A binder for this bacterial plasmid stabilization system protein had to cover a mixed surface. The site lay mostly on helices, where greasy side chains sat beside acids and histidines, so the problem was to bury the nonpolar groups without stranding the polar ones. Every structure here was computed, and every verdict on binding was a prediction, not a measurement.

Target sequence: MPAVVRPTSAACADLLAAHDWYEHQSPGLGKDFVRMADAAFAGITRQPLLFPPVHRGLRRVLLRRFPYAVYYRVDDDAIRVIAVLHTAMDLGRLGER

Starting binder, an 82-residue minibinder: SISTLYRTGLSSYRLFKRWKKFVDDPKEVARVLIKRNQRYIREAKRLFREMGNPSEEDRKEFEETVAGLRKIIELLREELKR

This is the structural model for those sequences.
Amino acid sequence: MPAVVRPTSAACADLLAAHDWYEHQSPGLGKDFVRMADAAFAGITRQPLLFPPVHRGLRRVLLRRFPYAVYYRVDDDAIRVIAVLHTAMDLGRLGER
Amino acid sequence: SISTLYRTGLSSYRLFKRWKKFVDDPKEVARVLIKRNQRYIREAKRLFREMGNPSEEDRKEFEETVAGLRKIIELLREELKR
């Protein structure tokens, strides 16, 4: 059975911050960002183990069009998105999660 | 522009409403959004204050932005009380 994707409150705050930043750059760009994030979540749901862990059980998927990555863990029957961060950000930010 | 602040706050609120049933702590997200919209109000006030010669349309845009952001904050505060 496909796993349910559940973002943490921190990951949700990441998504909102990026959305707001892109929306300030150009009207509708934040909506486009969310569209790419939704597509990444759908891909993770279809094939949660497609990519190997990159760091201590965390897996990573890049968004199309935007320099952001979705970081997630796959537990038994759950997928937990713990961060959505700009690809230039230090992985040390993940240790705070 | 000043109206961009309101449009952004409204869009973020709509996303919060869609995501809240999936998130582990939706009240924490609501608290984050309250702080962000409060900051948008402060930014709108600063931008309006620093206009050298605001038109009537500038004033209307400012007033509507602040009122709209205050309404969003009210809605988010109701989420904290659920």

The binder met the target with its first two helices and the loop between them. Each design below was made from, and compared with, the best one so far, called the reference. Substitutions always refer to the binder.

## Design 1: four polar positions

With S11->A + R18->Y + D24->S + R36->K, predicted affinity was far lower than that of the starting binder. Binder S11 had hydrogen-bonded to target H19, and binder D24 to the backbone of target S9, while the two arginines had formed salt bridges with target D38 and D20, respectively. No reliable bound structure emerged, so the damage could not be apportioned.

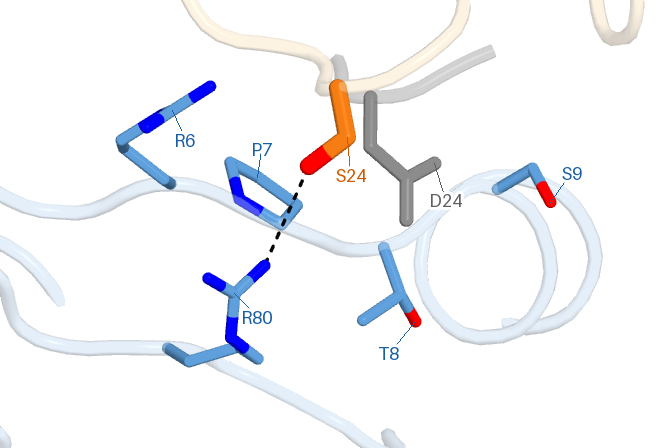
D24->S near target R6, P7, T8, S9 and R80, with the old side chain gray, the new one orange and target residues blue. Dashes in these pictures mark polar contacts in a single prediction; the text goes by what most predictions agree on, which may be fewer bonds.

## Design 2: proline in helix 1

K21->P improved predicted binding and became the reference. The lysine, late in helix 1, had made no lasting contact with the target, and the proline only grazed target R6. So little contact did not explain the gain; proline restricts the backbone and may have shaped the approach to the loop.

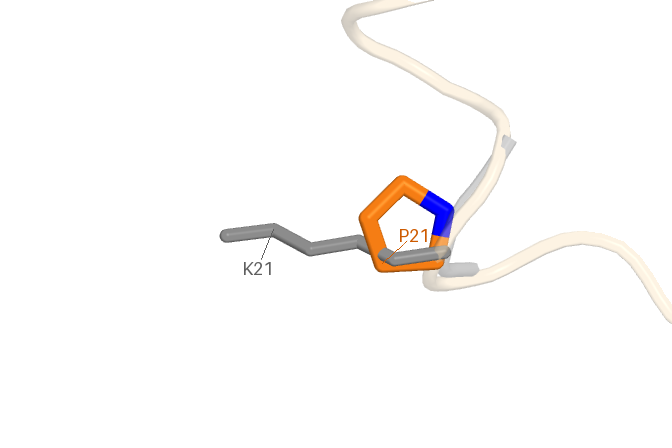
K21->P, with no target residue close enough to be drawn.

## Design 3: substitutions on both helices

R7->E + T8->N + E28->N + E43->D scored far below the reference. Binder T8 had rested against target D20 and binder E28 against target S9, while binder R7 had just brushed target P27 and binder E43 had no regular partner. The new complex could not be modelled with confidence. Added negative charge near target D20 and E23 was one possible, untested cause.

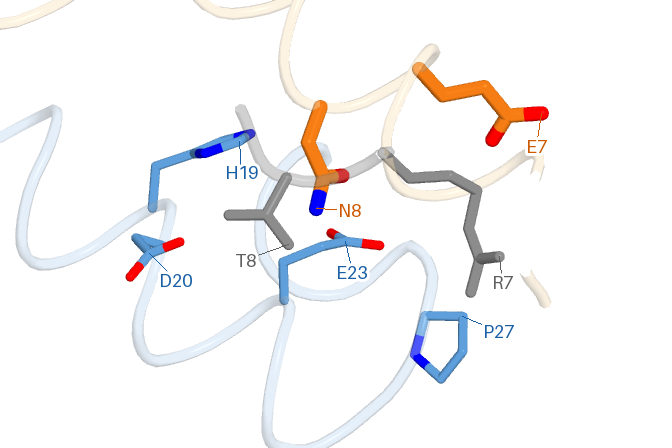
T8->N and R7->E near target H19, D20, E23 and P27.

## Design 4: a charge reversal

E28->R left predicted binding essentially unchanged. The glutamate in helix 2 had lain against target S9; the arginine kept that contact, added a hydrogen bond to it and reached target A10. Either charge apparently suited this position, and the extra contacts brought no evident benefit.

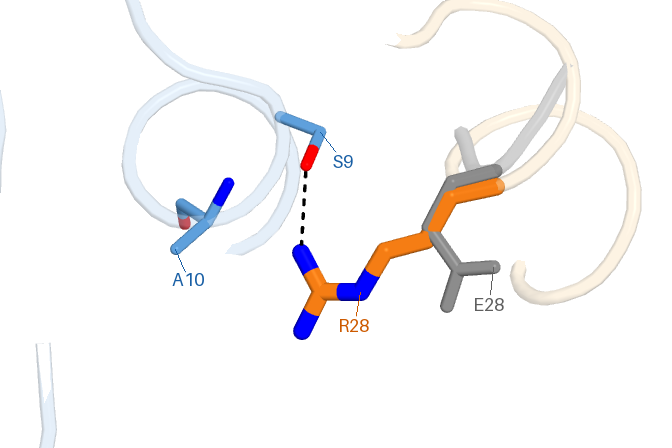
E28->R beside target S9 and A10.

## Design 5: positions 22 and 28

Predicted affinity held roughly level with F22->L + E28->R. At the end of helix 1, the phenylalanine had leaned on target V4, whereas the leucine only skimmed target V4 through P7 and R80. Binder R28 again hydrogen-bonded to target S9. The aromatic ring appeared dispensable in this pairing.

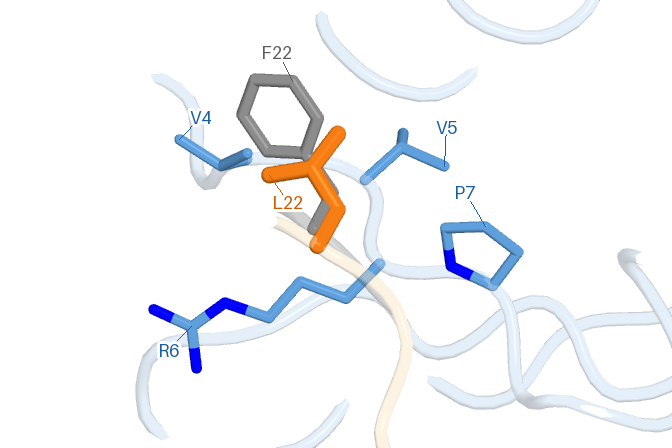
F22->L beside target V4, V5, R6 and P7.

## Design 6: lysine in helix 2

Q38->K scored about the same as the reference. Neither glutamine nor lysine kept any contact with the target, which probably explained why the added charge made no difference.

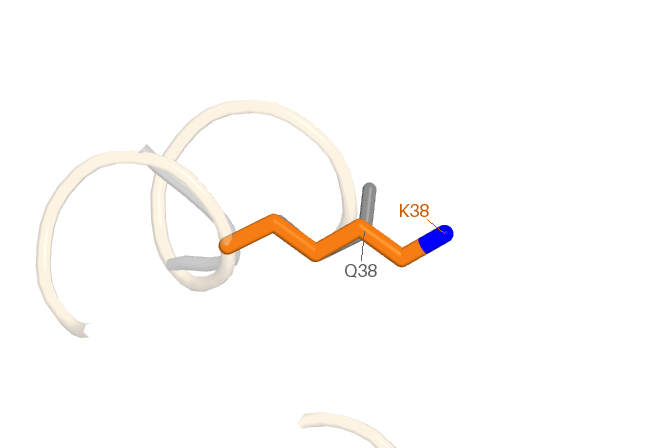
Q38->K, with no target residue within drawing range.

## Design 7: tyrosine at position 18

Predicted affinity fell sharply with R18->Y alone. The arginine in helix 1 had formed a salt bridge with target D38, which the tyrosine hardly reached. A neutral ring cannot balance a carboxylate's charge, so the lost ion pair was the likely cause. This substitution might by itself have accounted for much of the loss in design 1.

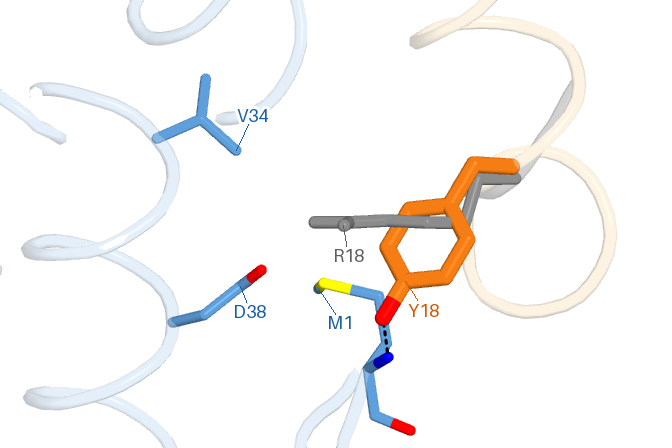
R18->Y near target M1, V34 and D38.

## Design 8: positions 9, 22, 28 and 43

G9->A + F22->L + E28->R + E43->D raised predicted affinity, and all four were carried into the new reference. Binder positions 9 and 43 stayed clear of the target, binder L22 lightly touched target V4 through P7, and binder R28 lay against target S9. Elsewhere, binder S12 gained hydrogen bonds to target H19 and D20, and binder R36 gained one to the backbone of target L16.

Since F22->L + E28->R had been neutral, the gain seemed to require at least one of the other two substitutions. Alanine favors a helix more than glycine does and may have steadied helix 1, but it was never tested alone.

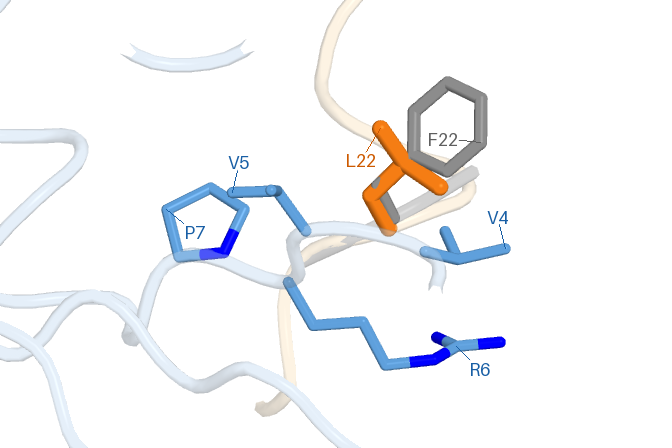
F22->L next to target V4, V5, R6 and P7.

## Design 9: two smaller side chains

Predicted binding was greatly reduced by T8->S + D25->A. Binder T8 in helix 1 had fitted against target D20, E23 and H24. Serine, which lacks threonine's methyl group, made only a hydrogen bond to target D20, and binder Y40 lost its hydrogen bond to target H24. Loop position 25 grazed target S9 both before and after. The contacts therefore pointed to lost packing at position 8, although the aspartate might have supported the loop.

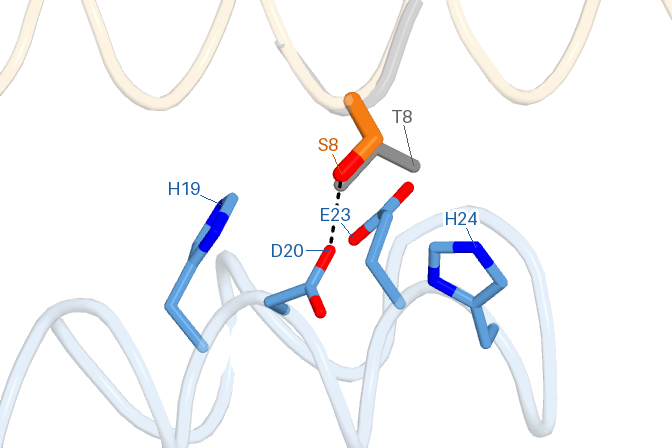
T8->S among target H19, D20, E23 and H24.

## Design 10: the nonpolar face of helix 1

L15->I + W19->L scored above the reference and replaced it. Binder I15 covered target L16, H19 and V34, as the leucine had. Binder W19 had spanned target C12, L15 and L16, but the smaller leucine retained only C12, and binder S12 lost both hydrogen bonds. Fewer contacts did not readily explain a gain. The aliphatic pair may have fitted the greasy patch with less strain, though neither substitution could be credited separately.

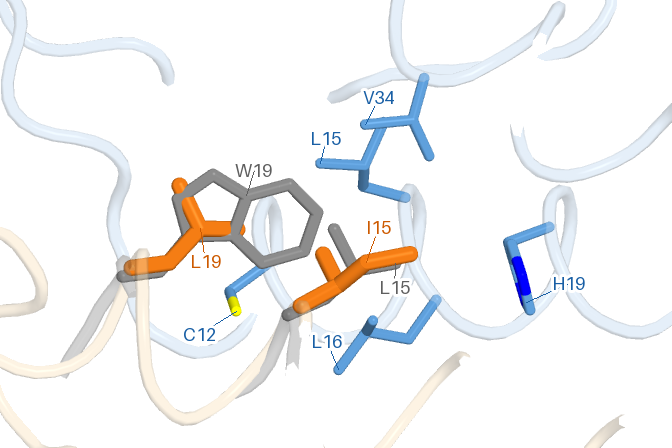
L15->I and W19->L against target C12, L15, L16, H19 and V34.

## Design 11: a leucine isomer

With L33->I, predicted affinity stayed about where it was. Both side chains reached from helix 2 to target L16, suggesting that either aliphatic shape would serve. Binder S12 regained a hydrogen bond to target D20, while binder R36 lost its bond to the backbone of target L16.

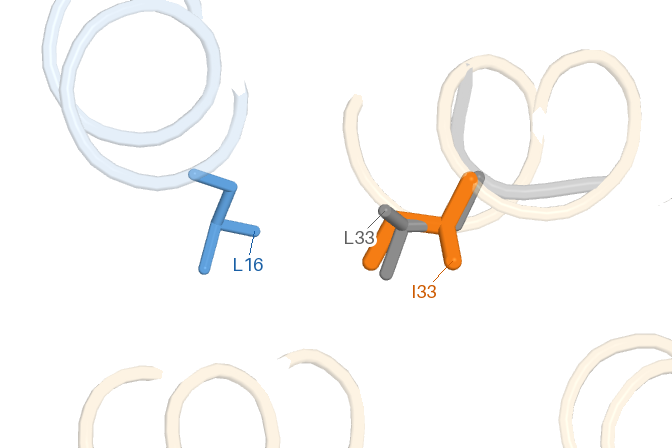
L33->I against target L16.

## Design 12: an acid and a ring

S11->D + L22->F produced no clear change in predicted binding. Binder position 11 gave up its hydrogen bond to target H19 and placed a negative charge near target E23. Meanwhile, binder F22 settled back onto target V4, and binder S12 bonded to target H19 and D20. These gains may have offset the repulsion, or all the effects may have been small.

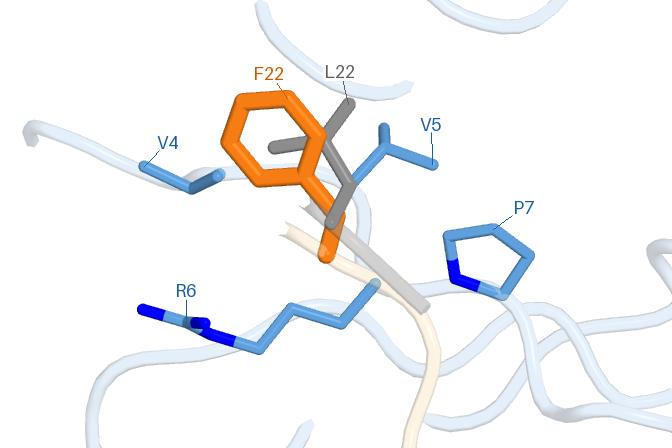
L22->F beside target V4, V5, R6 and P7.

## Design 13: three arginines and a leucine

Predicted affinity dropped steeply with R7->Q + R18->I + L22->I + R28->L. Binder position 7 remained without a steady partner, binder I22 came to rest on target P7, and binder L28 kept the contact with target S9. Binder I18, however, lost touch with the target, abandoning the salt bridge to D38. Given design 7, that was the most plausible cause among the four.

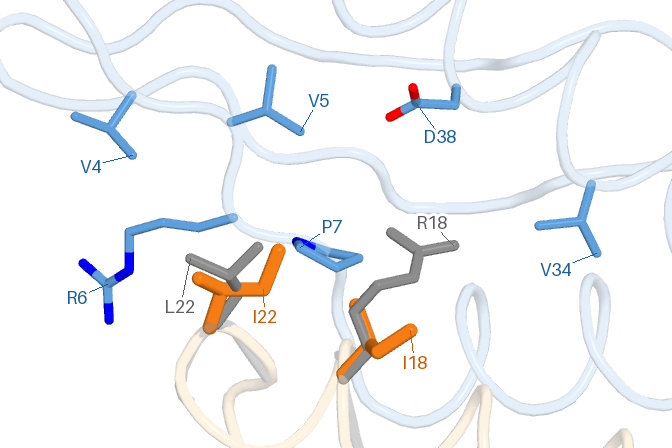
L22->I and R18->I near target V4, V5, R6, P7, V34 and D38.

## Design 14: arginine in the loop

V23->R scored far below the reference. The valine had nestled against target S9 and C12, whereas the arginine lost that packing and brought its positive charge close to target R80. Contacts also shifted elsewhere: binder T8 left target H24, binder R28 left target S9, and binder R7 gained a salt bridge with target E23. Bulk and repulsion together probably displaced the binder.

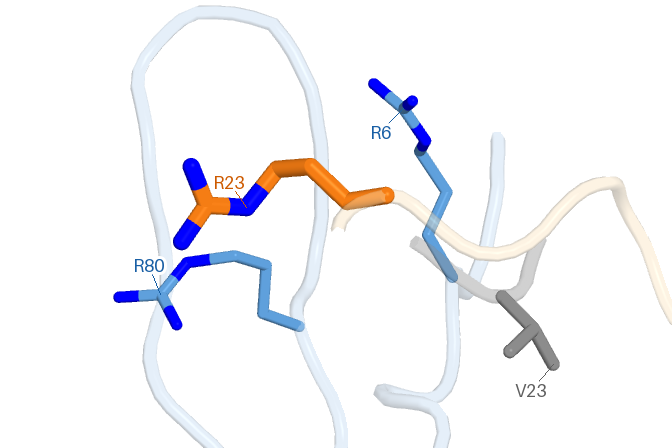
V23->R near target R6 and R80, with the old binder laid onto the new pose.

## Design 15: polar groups on helix 1

L5->E + I15->Y + L19->H + V29->I lowered predicted affinity. Binder E5 turned a glancing contact with target H24 into a hydrogen bond, and binder I29 added target A13 to its contacts with S9 and C12. Binder Y15 and H19 both hydrogen-bonded to target D38, but they gave up the earlier packing on target L16, H19 and C12. Binder R36 also lost its hold on target L16 and A17. The new hydrogen bonds seemed a poor trade for nonpolar cover, although no substitution was isolated.

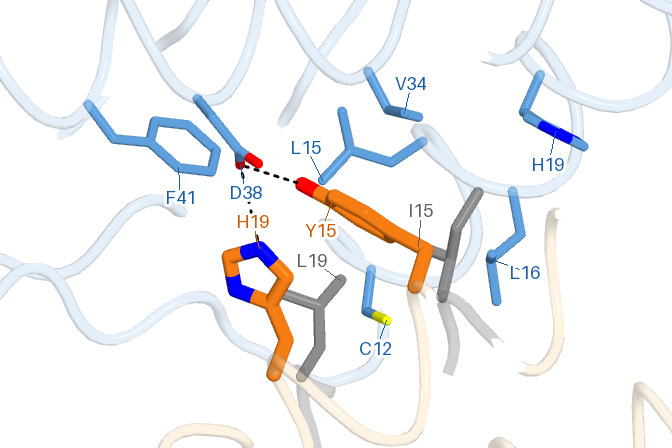
I15->Y and L19->H among target C12, L15, L16, H19, V34, D38 and F41.

## Design 16: phenylalanine at position 5

L5->F scored level with the reference. Early in helix 1, the ring lay against target H24, which the leucine had scarcely touched, and binder R7 gained a salt bridge with target E23 and contact with P27. Extra contact at this edge of the site apparently counted for little.

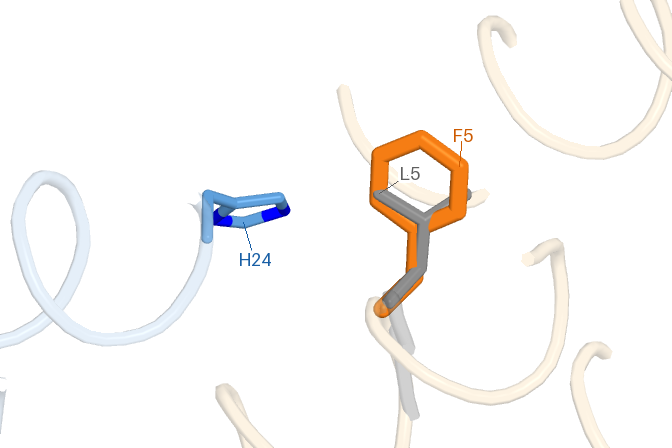
L5->F beside target H24.

## Design 17: position 18 revisited

R18->Y, now made in the newer reference, reduced predicted binding. Once more, the salt bridge with target D38 gave way to a faint touch. The penalty was smaller than in design 7, but its recurrence supported the importance of the ion pair.

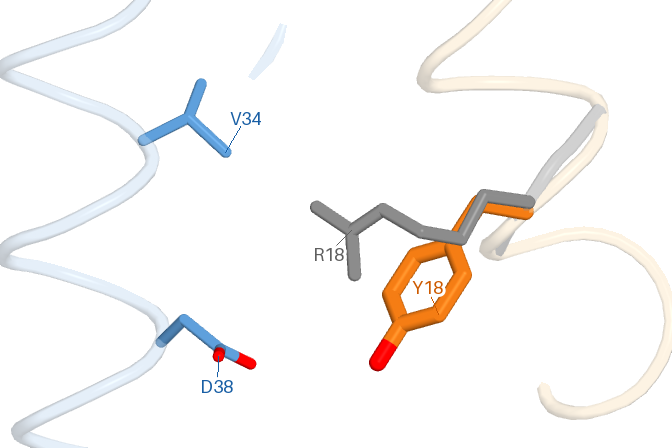
R18->Y near target V34 and D38.

## Design 18: four nonpolar replacements

Predicted affinity was much lower with F16->M + L19->M + V23->I + R36->L. Binder position 16 still only brushed target L16, binder M19 extended from target C12 to P7 and L15, and binder I23 kept target C12 but lost S9. Binder L36 forfeited the arginine's salt bridge with target D20, its hydrogen bond to the backbone of L16 and its packing on A17. That was the leading suspect, though unproven, and renewed hydrogen bonds from binder S12 did not compensate.

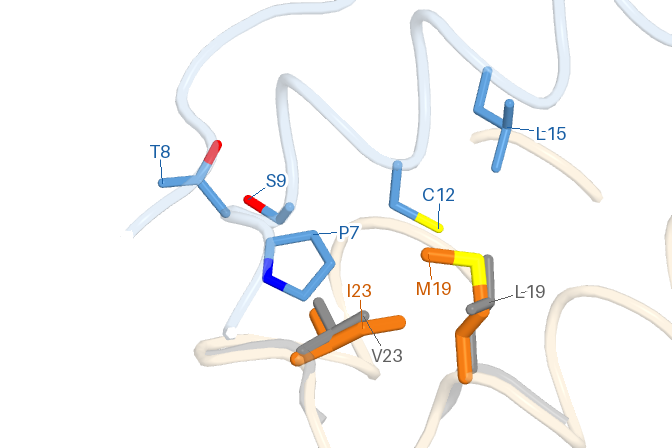
V23->I and L19->M near target P7, T8, S9, C12 and L15.

## What the predictions favored

The best binder overall was design 10, which carried G9->A + L15->I + W19->L + K21->P + F22->L + E28->R + E43->D. Its predicted affinity was far higher than that of the starting binder, and its interface was modelled with confidence.

Final sequence: SISTLYRTALSSYRIFKRLKPLVDDPKRVARVLIKRNQRYIRDAKRLFREMGNPSEEDRKEFEETVAGLRKIIELLREELKR

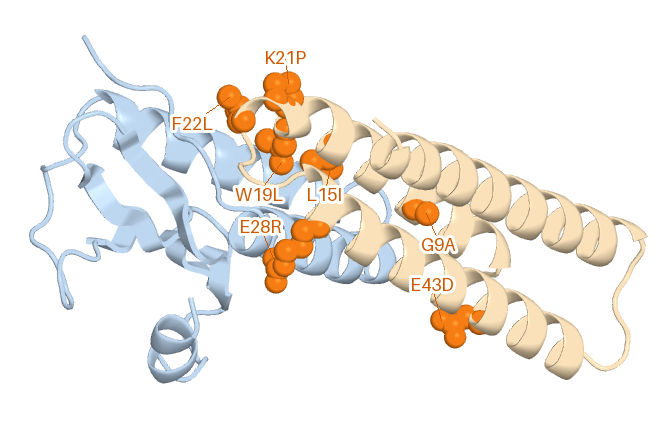
The final complex, with the target pale blue, the binder pale orange and side chains that differ from the start shown as orange spheres.

The predictions favored an aliphatic center, with binder I15, L19, V23, V29 and L33 covering the patch around target C12, L16 and V34. Around it, they favored arginine at binder position 18 to pair with target D38 and, on less direct evidence, arginine at 36 for target D20 and threonine at 8 against target D20, E23 and H24. Binder D24 and Y40 supplied hydrogen bonds to the target S9 backbone and D20, although neither was varied alone. Proline was preferred to lysine at binder position 21, while positions 5, 22, 28, 33 and 38 tolerated alternatives.

The changes to avoid, by these predictions, were removing the positive charge opposite target D38, putting a long cation at binder position 23 near target R80 and, more tentatively, losing the partner of target D20 or trading central packing for hydrogen bonds.